Mutating a minibinder against dephospho-CoA kinase

The target, dephospho-CoA kinase from the DPANN group, or possibly one domain of it: MKVVVGITGTIASGKGRAAQFFKEHGFEHHSLSQEIRAIAKERGLPINRETLSKLGSQLRAESKESILAKRVAKNIKGRKKYFVIDGIRDMSEVKYFQKHFHFYLIGIDADPHIRFQRLKKRRRKGDPDTFEDFLIIDRRERRAGGGQEVQKCLMAADFLISNDGTLEEFHKNLKKVLSKIRDDVKHLKR

The starting binder, 63 residues long: QFDSYAEYKKAKKEYSDKFEKAKTPEEHLALIDEYKKKYKETGDDKYLYAVNIGKAYFGYKFQ

Predicted starting complex, target first:
Amino acid sequence: MKVVVGITGTIASGKGRAAQFFKEHGFEHHSLSQEIRAIAKERGLPINRETLSKLGSQLRAESKESILAKRVAKNIKGRKKYFVIDGIRDMSEVKYFQKHFHFYLIGIDADPHIRFQRLKKRRRKGDPDTFEDFLIIDRRERRAGGGQEVQKCLMAADFLISNDGTLEEFHKNLKKVLSKIRDDVKHLKR
Amino acid sequence: QFDSYAEYKKAKKEYSDKFEKAKTPEEHLALIDEYKKKYKETGDDKYLYAVNIGKAYFGYKFQ
């Protein structure tokens, strides 16, 4: 039986760190964003932020079943039992993993002001300069896949973590979630 | 603190139902603040979970 942990969440909430935490605890890591890149390469498309964002939205809008989740699922095989899937942003992806695996969804969020400050510290080209511009971008990203899908994923999550404090607090909360997942998996054998 | 995944599922349903019934932004925020206060007073993670659920519903309904 394959156990799959999905990570969803808002911009700059700490999703990548959550996925890394599970990877460091023996989970095999896969990424829906890397599948978008792979499809772009297969189609001969430019590899840049704008193209990948548009392609991801198109792929999520095209069918009732997620092509991205199907592609990742082909790699959920072999001797490994535990997998972490980064970049879940659409309910079709959640439903696919729920149907085909023993699946847990973790939602990562944080206060918008904190998330804005995290973006400002990294100083990437195209990042918003003002909090109001951040809110516009944040709202748009939350609605990828035909509107409010990240927010729906957060509402569907089995575990929710607000990453508003220190890294140590965040890791402590992730350890609690991991412990509960491992304990639940033990009970499935009976 | 929750001892099992089954307890998490029961708590999620309970808190989701409460936030589903709240109609206005003011009602939602008041309920979130009530659970924040309970978390501060008790340290019980069930109230932190209620706060996090409330934030997700607020974002969906009003943002």

The site centres on a target helix carrying Gln151, Leu154 and Met155 and the following stretch through Asp158, Phe159 and Leu160, with Lys176, Lys180 and Asp184 alongside. The binder meets this mix of nonpolar and charged surface with its first and third helices. All structures and binding changes here are computed predictions, not laboratory measurements. Each trial is compared with the working design, the best so far.

Trial 1. What does Y5F, in the binder's first helix, do?

Result: Predicted binding is about the same, and Tyr5 stays. Phenylalanine lacks the hydroxyl that hydrogen-bonds to target Asp158 but still rests against Tyr104, Asp158, Phe159 and Asp184, suggesting that the ring matters more than the bond.

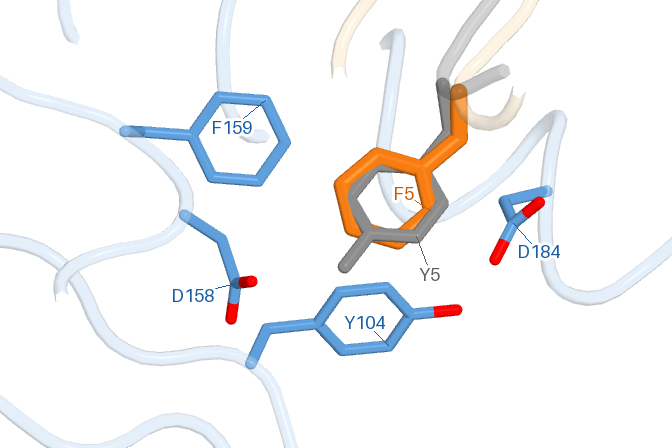
Y5F, with the old side chain gray, the new one orange, and target Tyr104, Asp158, Phe159 and Asp184 blue. Throughout, dashed lines are the polar contacts of just the one model drawn; the text goes by what most predictions agree on, which may be fewer bonds.

Trial 2. What about F2E in the opening loop with K55Y in the third helix?

Result: A large predicted loss. Binder Phe2 had a backbone hydrogen bond to target Lys180, and binder Lys55 a salt bridge to target Asp164. Tyrosine cannot keep that charge pair, but the variant has no reliable placement, and either mutation could be responsible.

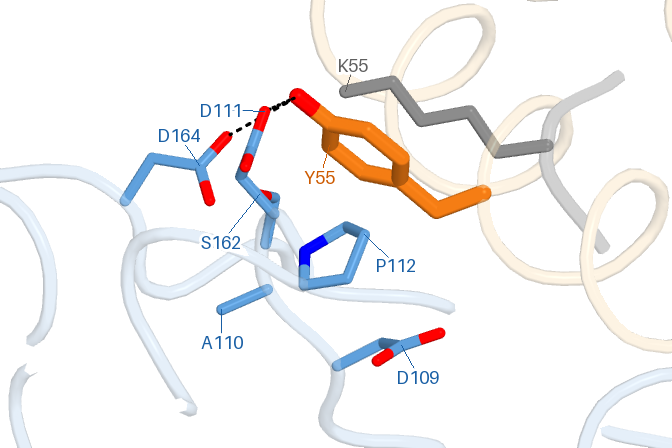
K55Y near target Asp109, Ser162 and Asp164.

Trial 3. How does F2S fare?

Result: It is expected to help and joins the working design. Ser2 only grazes target Lys180. Binder Tyr8 gains a hydrogen bond to the backbone of target Asp158, while binder Tyr5 and Tyr49 lose their bonds to that residue. The benefit may come indirectly from this rearrangement.

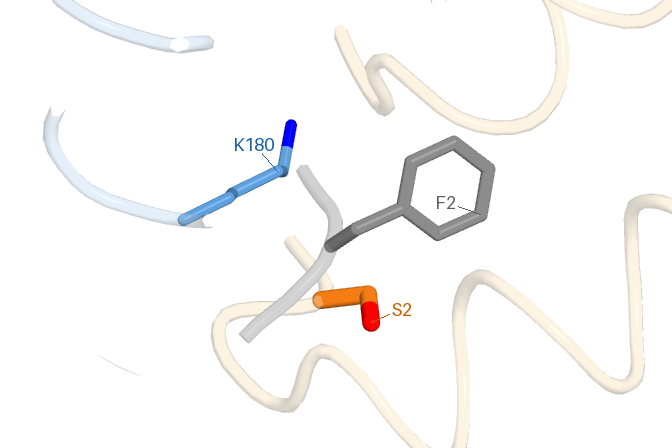
F2S beside target Lys180.

Trial 4. What follows from K46Y and G59Q, both in the third helix?

Result: The predicted gain is large, and both are carried forward. Lys46 had no steady contact, whereas Tyr46 lies against target Lys180. Gly59 only skimmed the surface, whereas the amide of Gln59 hydrogen-bonds to target Arg142 and Gln151. Both additions plausibly contribute, though their shares cannot be separated.

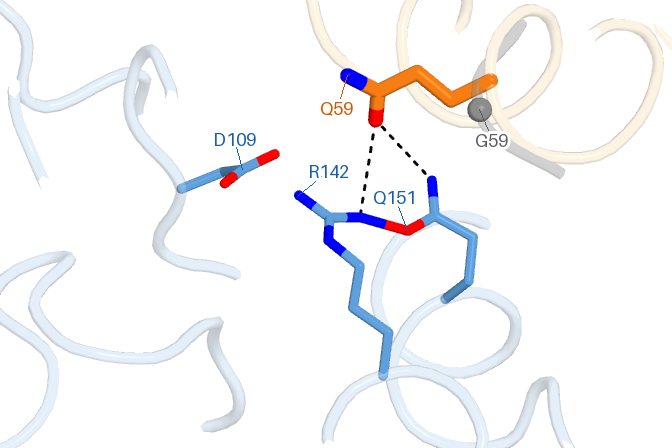
G59Q with target Asp109, Arg142 and Gln151.

Trial 5. Does S2R change anything?

Result: It is expected to hurt, so Ser2 stays. Serine brushed target His187 and Leu188, while arginine finds no lasting partner. Binder Lys12 also loses its bond to the backbone of target Ala156, but the contacts do not show why.

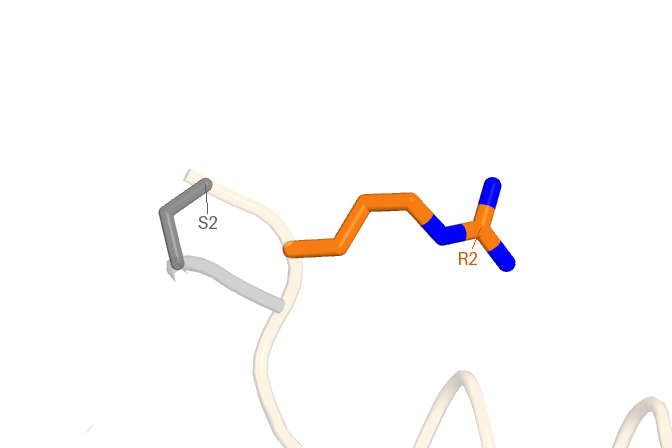
S2R, with the old binder laid onto the new pose and no target residue close enough to draw.

Trial 6. And S2K?

Result: Essentially no predicted change, and the mutation is not kept. Lys2 only grazes target His187. Since lysine is also positive, charge alone seems not to explain the arginine result.

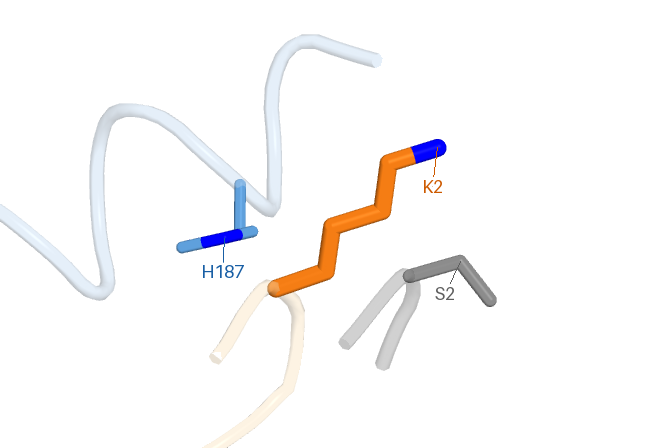
S2K near target His187, with the old binder laid onto the new pose.

Trial 7. What happens with Y8I in the first helix and A56L in the third?

Result: The pair brings a large predicted loss. Ile8 cannot make Tyr8's side-chain hydrogen bond to the backbone of target Asp158. Leu56 keeps alanine's contacts with target Gln151 and Leu154 and adds Met155 and Leu160, but binder Asp45 and Tyr46 stop packing against target Lys180. The missing bond, the added bulk or both may be the cause.

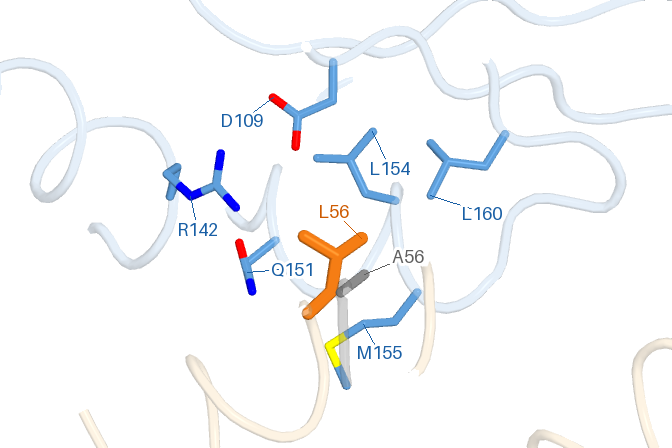
A56L among target Gln151, Leu154, Met155 and Leu160.

Trial 8. What is the effect of K12D, in the first helix?

Result: It is expected to hurt badly. Lys12 lay against target Asp158 and hydrogen-bonded to the backbone of Ala156. The variant cannot be placed with confidence, but a short, negative side chain would probably lose that bond and repel Asp158.

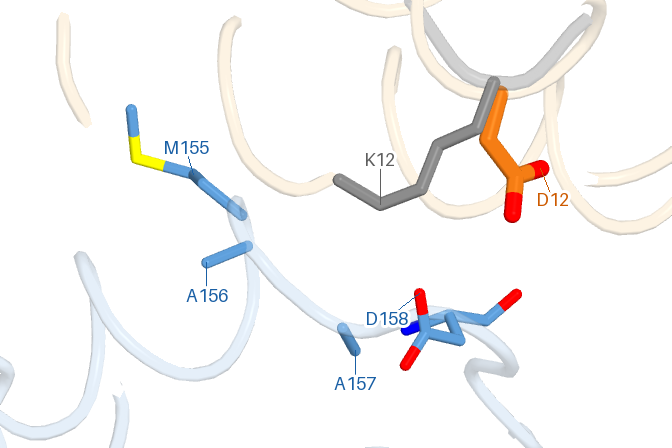
K12D laid onto the earlier pose, beside target Met155, Ala156, Ala157 and Asp158.

Trial 9. How do S2L in the loop and A11L in the first helix fare together?

Result: A predicted gain, and both enter the working design. Ser2 had only glancing contacts and Ala11 no steady ones, and neither leucine holds on to the target. The contacts do not explain this gain.

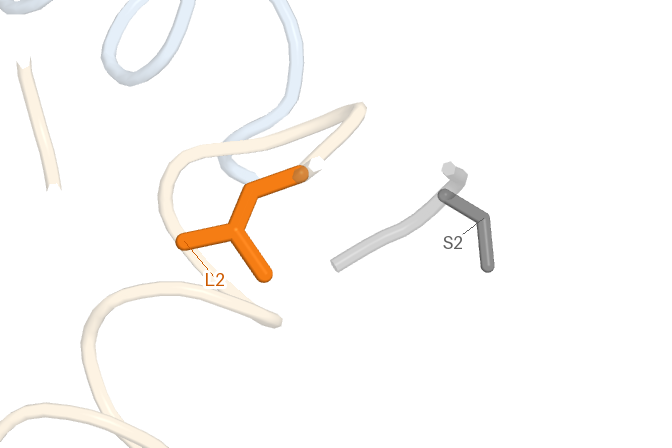
S2L, with the old binder laid onto the new pose and no target residue within drawing range.

Trial 10. What do Y5K and Y46R do?

Result: They give a large predicted loss, with no dependable bound arrangement. Binder Tyr5 had rested on target Tyr104, Phe159 and Asp184 and bonded to Asp158, while binder Tyr46 lay against target Lys180. Flexible, charged chains may replace these rings poorly, and Arg46 could repel the lysine.

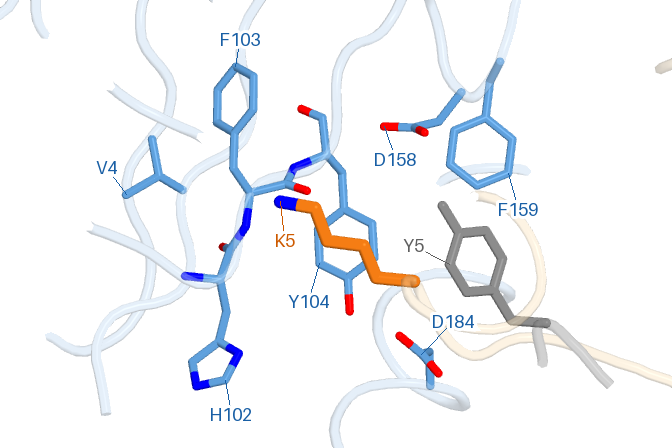
Y5K laid onto the earlier pose, near target Tyr104, Asp158, Phe159 and Asp184.

Trial 11. What about A56Y alone?

Result: This mutation is expected to hurt greatly. Tyr56 keeps alanine's contacts, adds a hydrogen bond to target Asp109 and presses against Gln151 and Leu160. More contact is not necessarily a better fit: the spot may suit a small nonpolar side chain that lets the helix sit close.

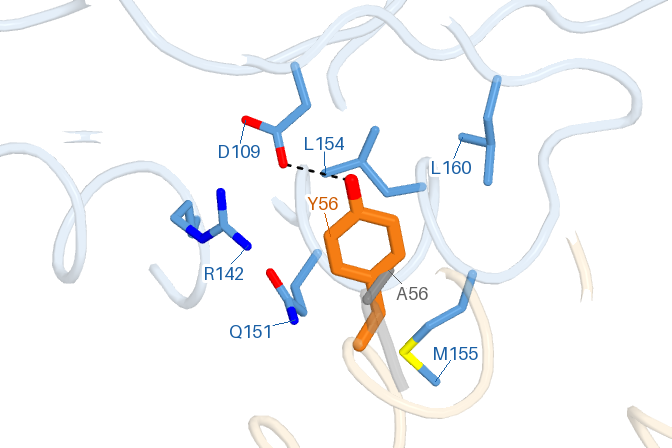
A56Y among target Asp109, Gln151, Leu154 and Leu160.

Trial 12. What comes of Y46L with Q63L, at the binder's tail?

Result: The predicted loss is large. Leu46 gives up the contact with target Lys180, while binder position 63 just brushes target Arg139 either way. The binder shifts, losing the salt bridge from its Asp45 to Lys180 and the bond from its Gln59 to target Gln151. The missing ring is a plausible cause, though not tested alone.

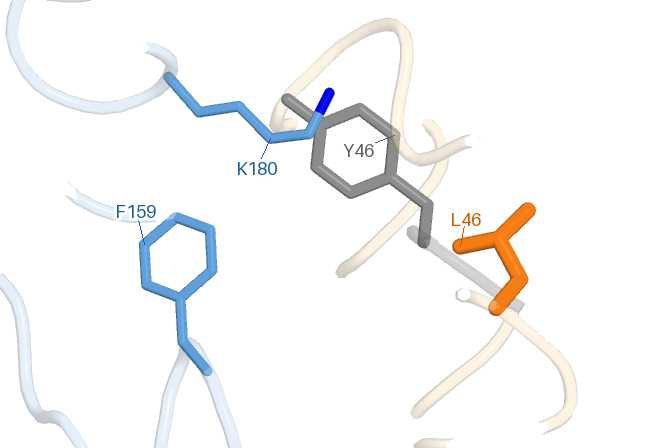
Y46L beside target Phe159 and Lys180.

Trial 13. How do Y49P and Y60L, both in the third helix, turn out?

Result: A large predicted loss, and no trustworthy placement. Tyr49 had covered target Phe159, Val177 and Lys180. Binder Tyr60 had covered target Gln151, Lys152 and Met155. Both rings go, and proline may also distort the helix, since it cannot donate a backbone hydrogen bond.

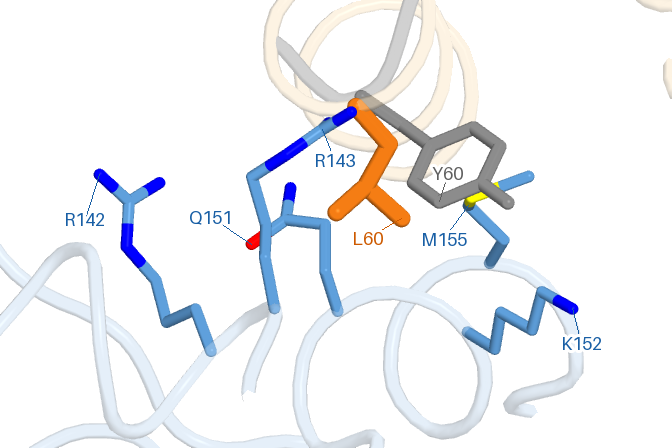
Y60L laid onto the earlier pose, near target Arg143, Gln151, Lys152 and Met155.

Trial 14. What happens with Y46Q and Y49F?

Result: Together they are expected to hurt severely. Gln46 has no steady target contact, and Phe49 only skims Asp158, Phe159 and Leu160 of the target. Binder Asp45 also loses its salt bridge to target Lys180, so a looser hold around that lysine may explain the outcome.

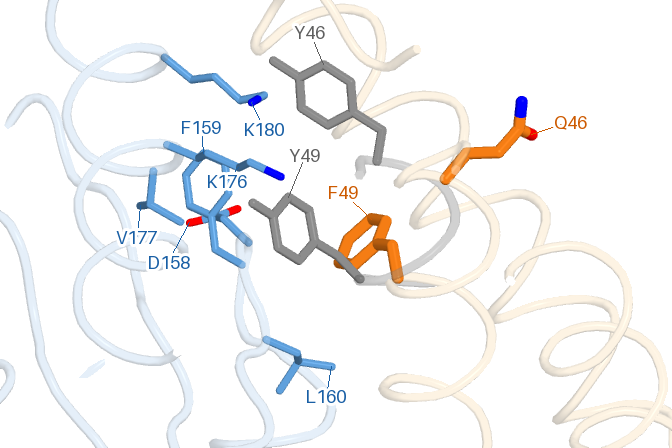
Y49F and Y46Q with target Phe159, Val177 and Lys180.

Trial 15. What about the neighbouring mutations A56S and Y57M?

Result: A large loss is predicted. Ser56 hydrogen-bonds to target Asp109, Arg142 and Gln151 but loses alanine's packing against Leu154. Met57 touches target Met155, as tyrosine did. Binder Gln59 loses its bond to Gln151, so serine may compete for polar partners, although removing the Tyr57 ring could also matter.

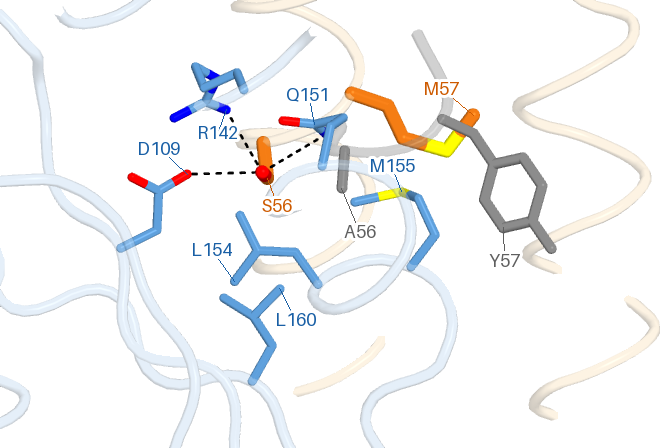
A56S and Y57M with target Asp109, Arg142, Gln151, Leu154 and Met155.

Trial 16. What is the effect of Y5R with Q59Y?

Result: The pair is expected to hurt greatly. Arg5 keeps target Tyr104 and bonds to the backbone of Phe103, but leaves Asp158, Phe159 and Asp184. Binder Tyr59 lies against target Ala110, Asp111 and Pro112, giving up glutamine's bonds to Arg142 and Gln151. The new contacts apparently do not make up for the old.

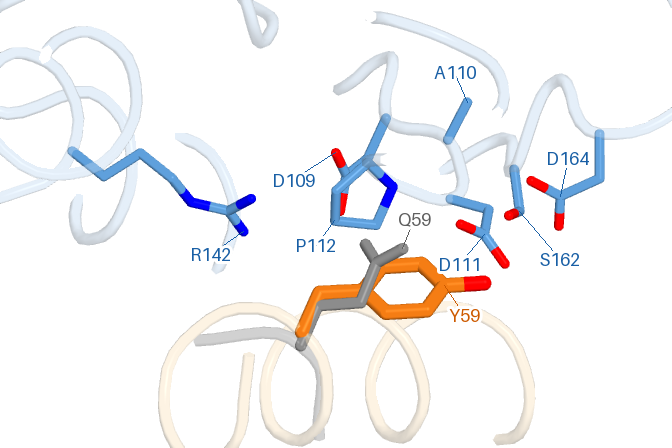
Q59Y near target Ala110, Asp111, Pro112 and Arg142, with the old binder laid onto the new pose.

The best design overall comes from trial 9 and differs from the start by F2L, A11L, K46Y and G59Q. It shows a large predicted gain over the start, and its interface is modelled with confidence.

Its sequence: QLDSYAEYKKLKKEYSDKFEKAKTPEEHLALIDEYKKKYKETGDDYYLYAVNIGKAYFQYKFQ

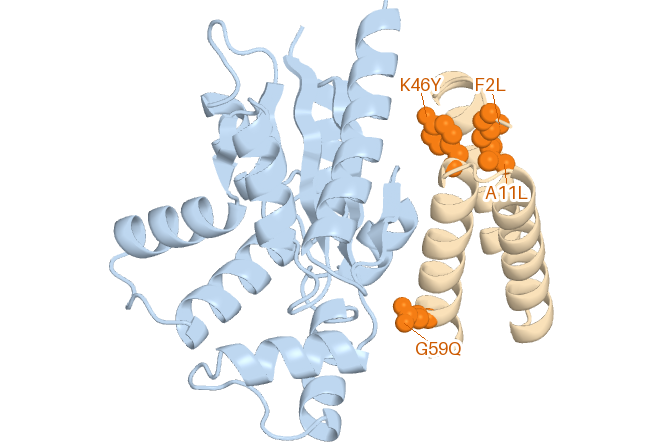
The final complex, with the target pale blue, the binder pale orange and the side chains changed by F2L, A11L, K46Y and G59Q as orange spheres.

For this target, the predictions favor a binder whose third helix carries most of the interface. At one end, tyrosines at 46 and 49 cover the patch around target Lys180, while binder Asp45 pairs with target Lys176 and Lys180. At the other, a small alanine at 56 sits against target Leu154, glutamine at 59 bonds to target Arg142 and Gln151, and tyrosines at 57 and 60 cover target Met155. Much of this evidence comes from paired mutations, so individual contributions are uncertain.

In the first helix, the predictions favor an aromatic ring at 5, with Tyr8 and a positive Lys12 facing target Asp158. Leucines at binder positions 2 and 11 are favored together, without steady target contact. The predictions argue against aspartate at 12, bulk at 56, arginine at 2, and combinations that trade interface tyrosines for smaller, charged or helix-breaking residues.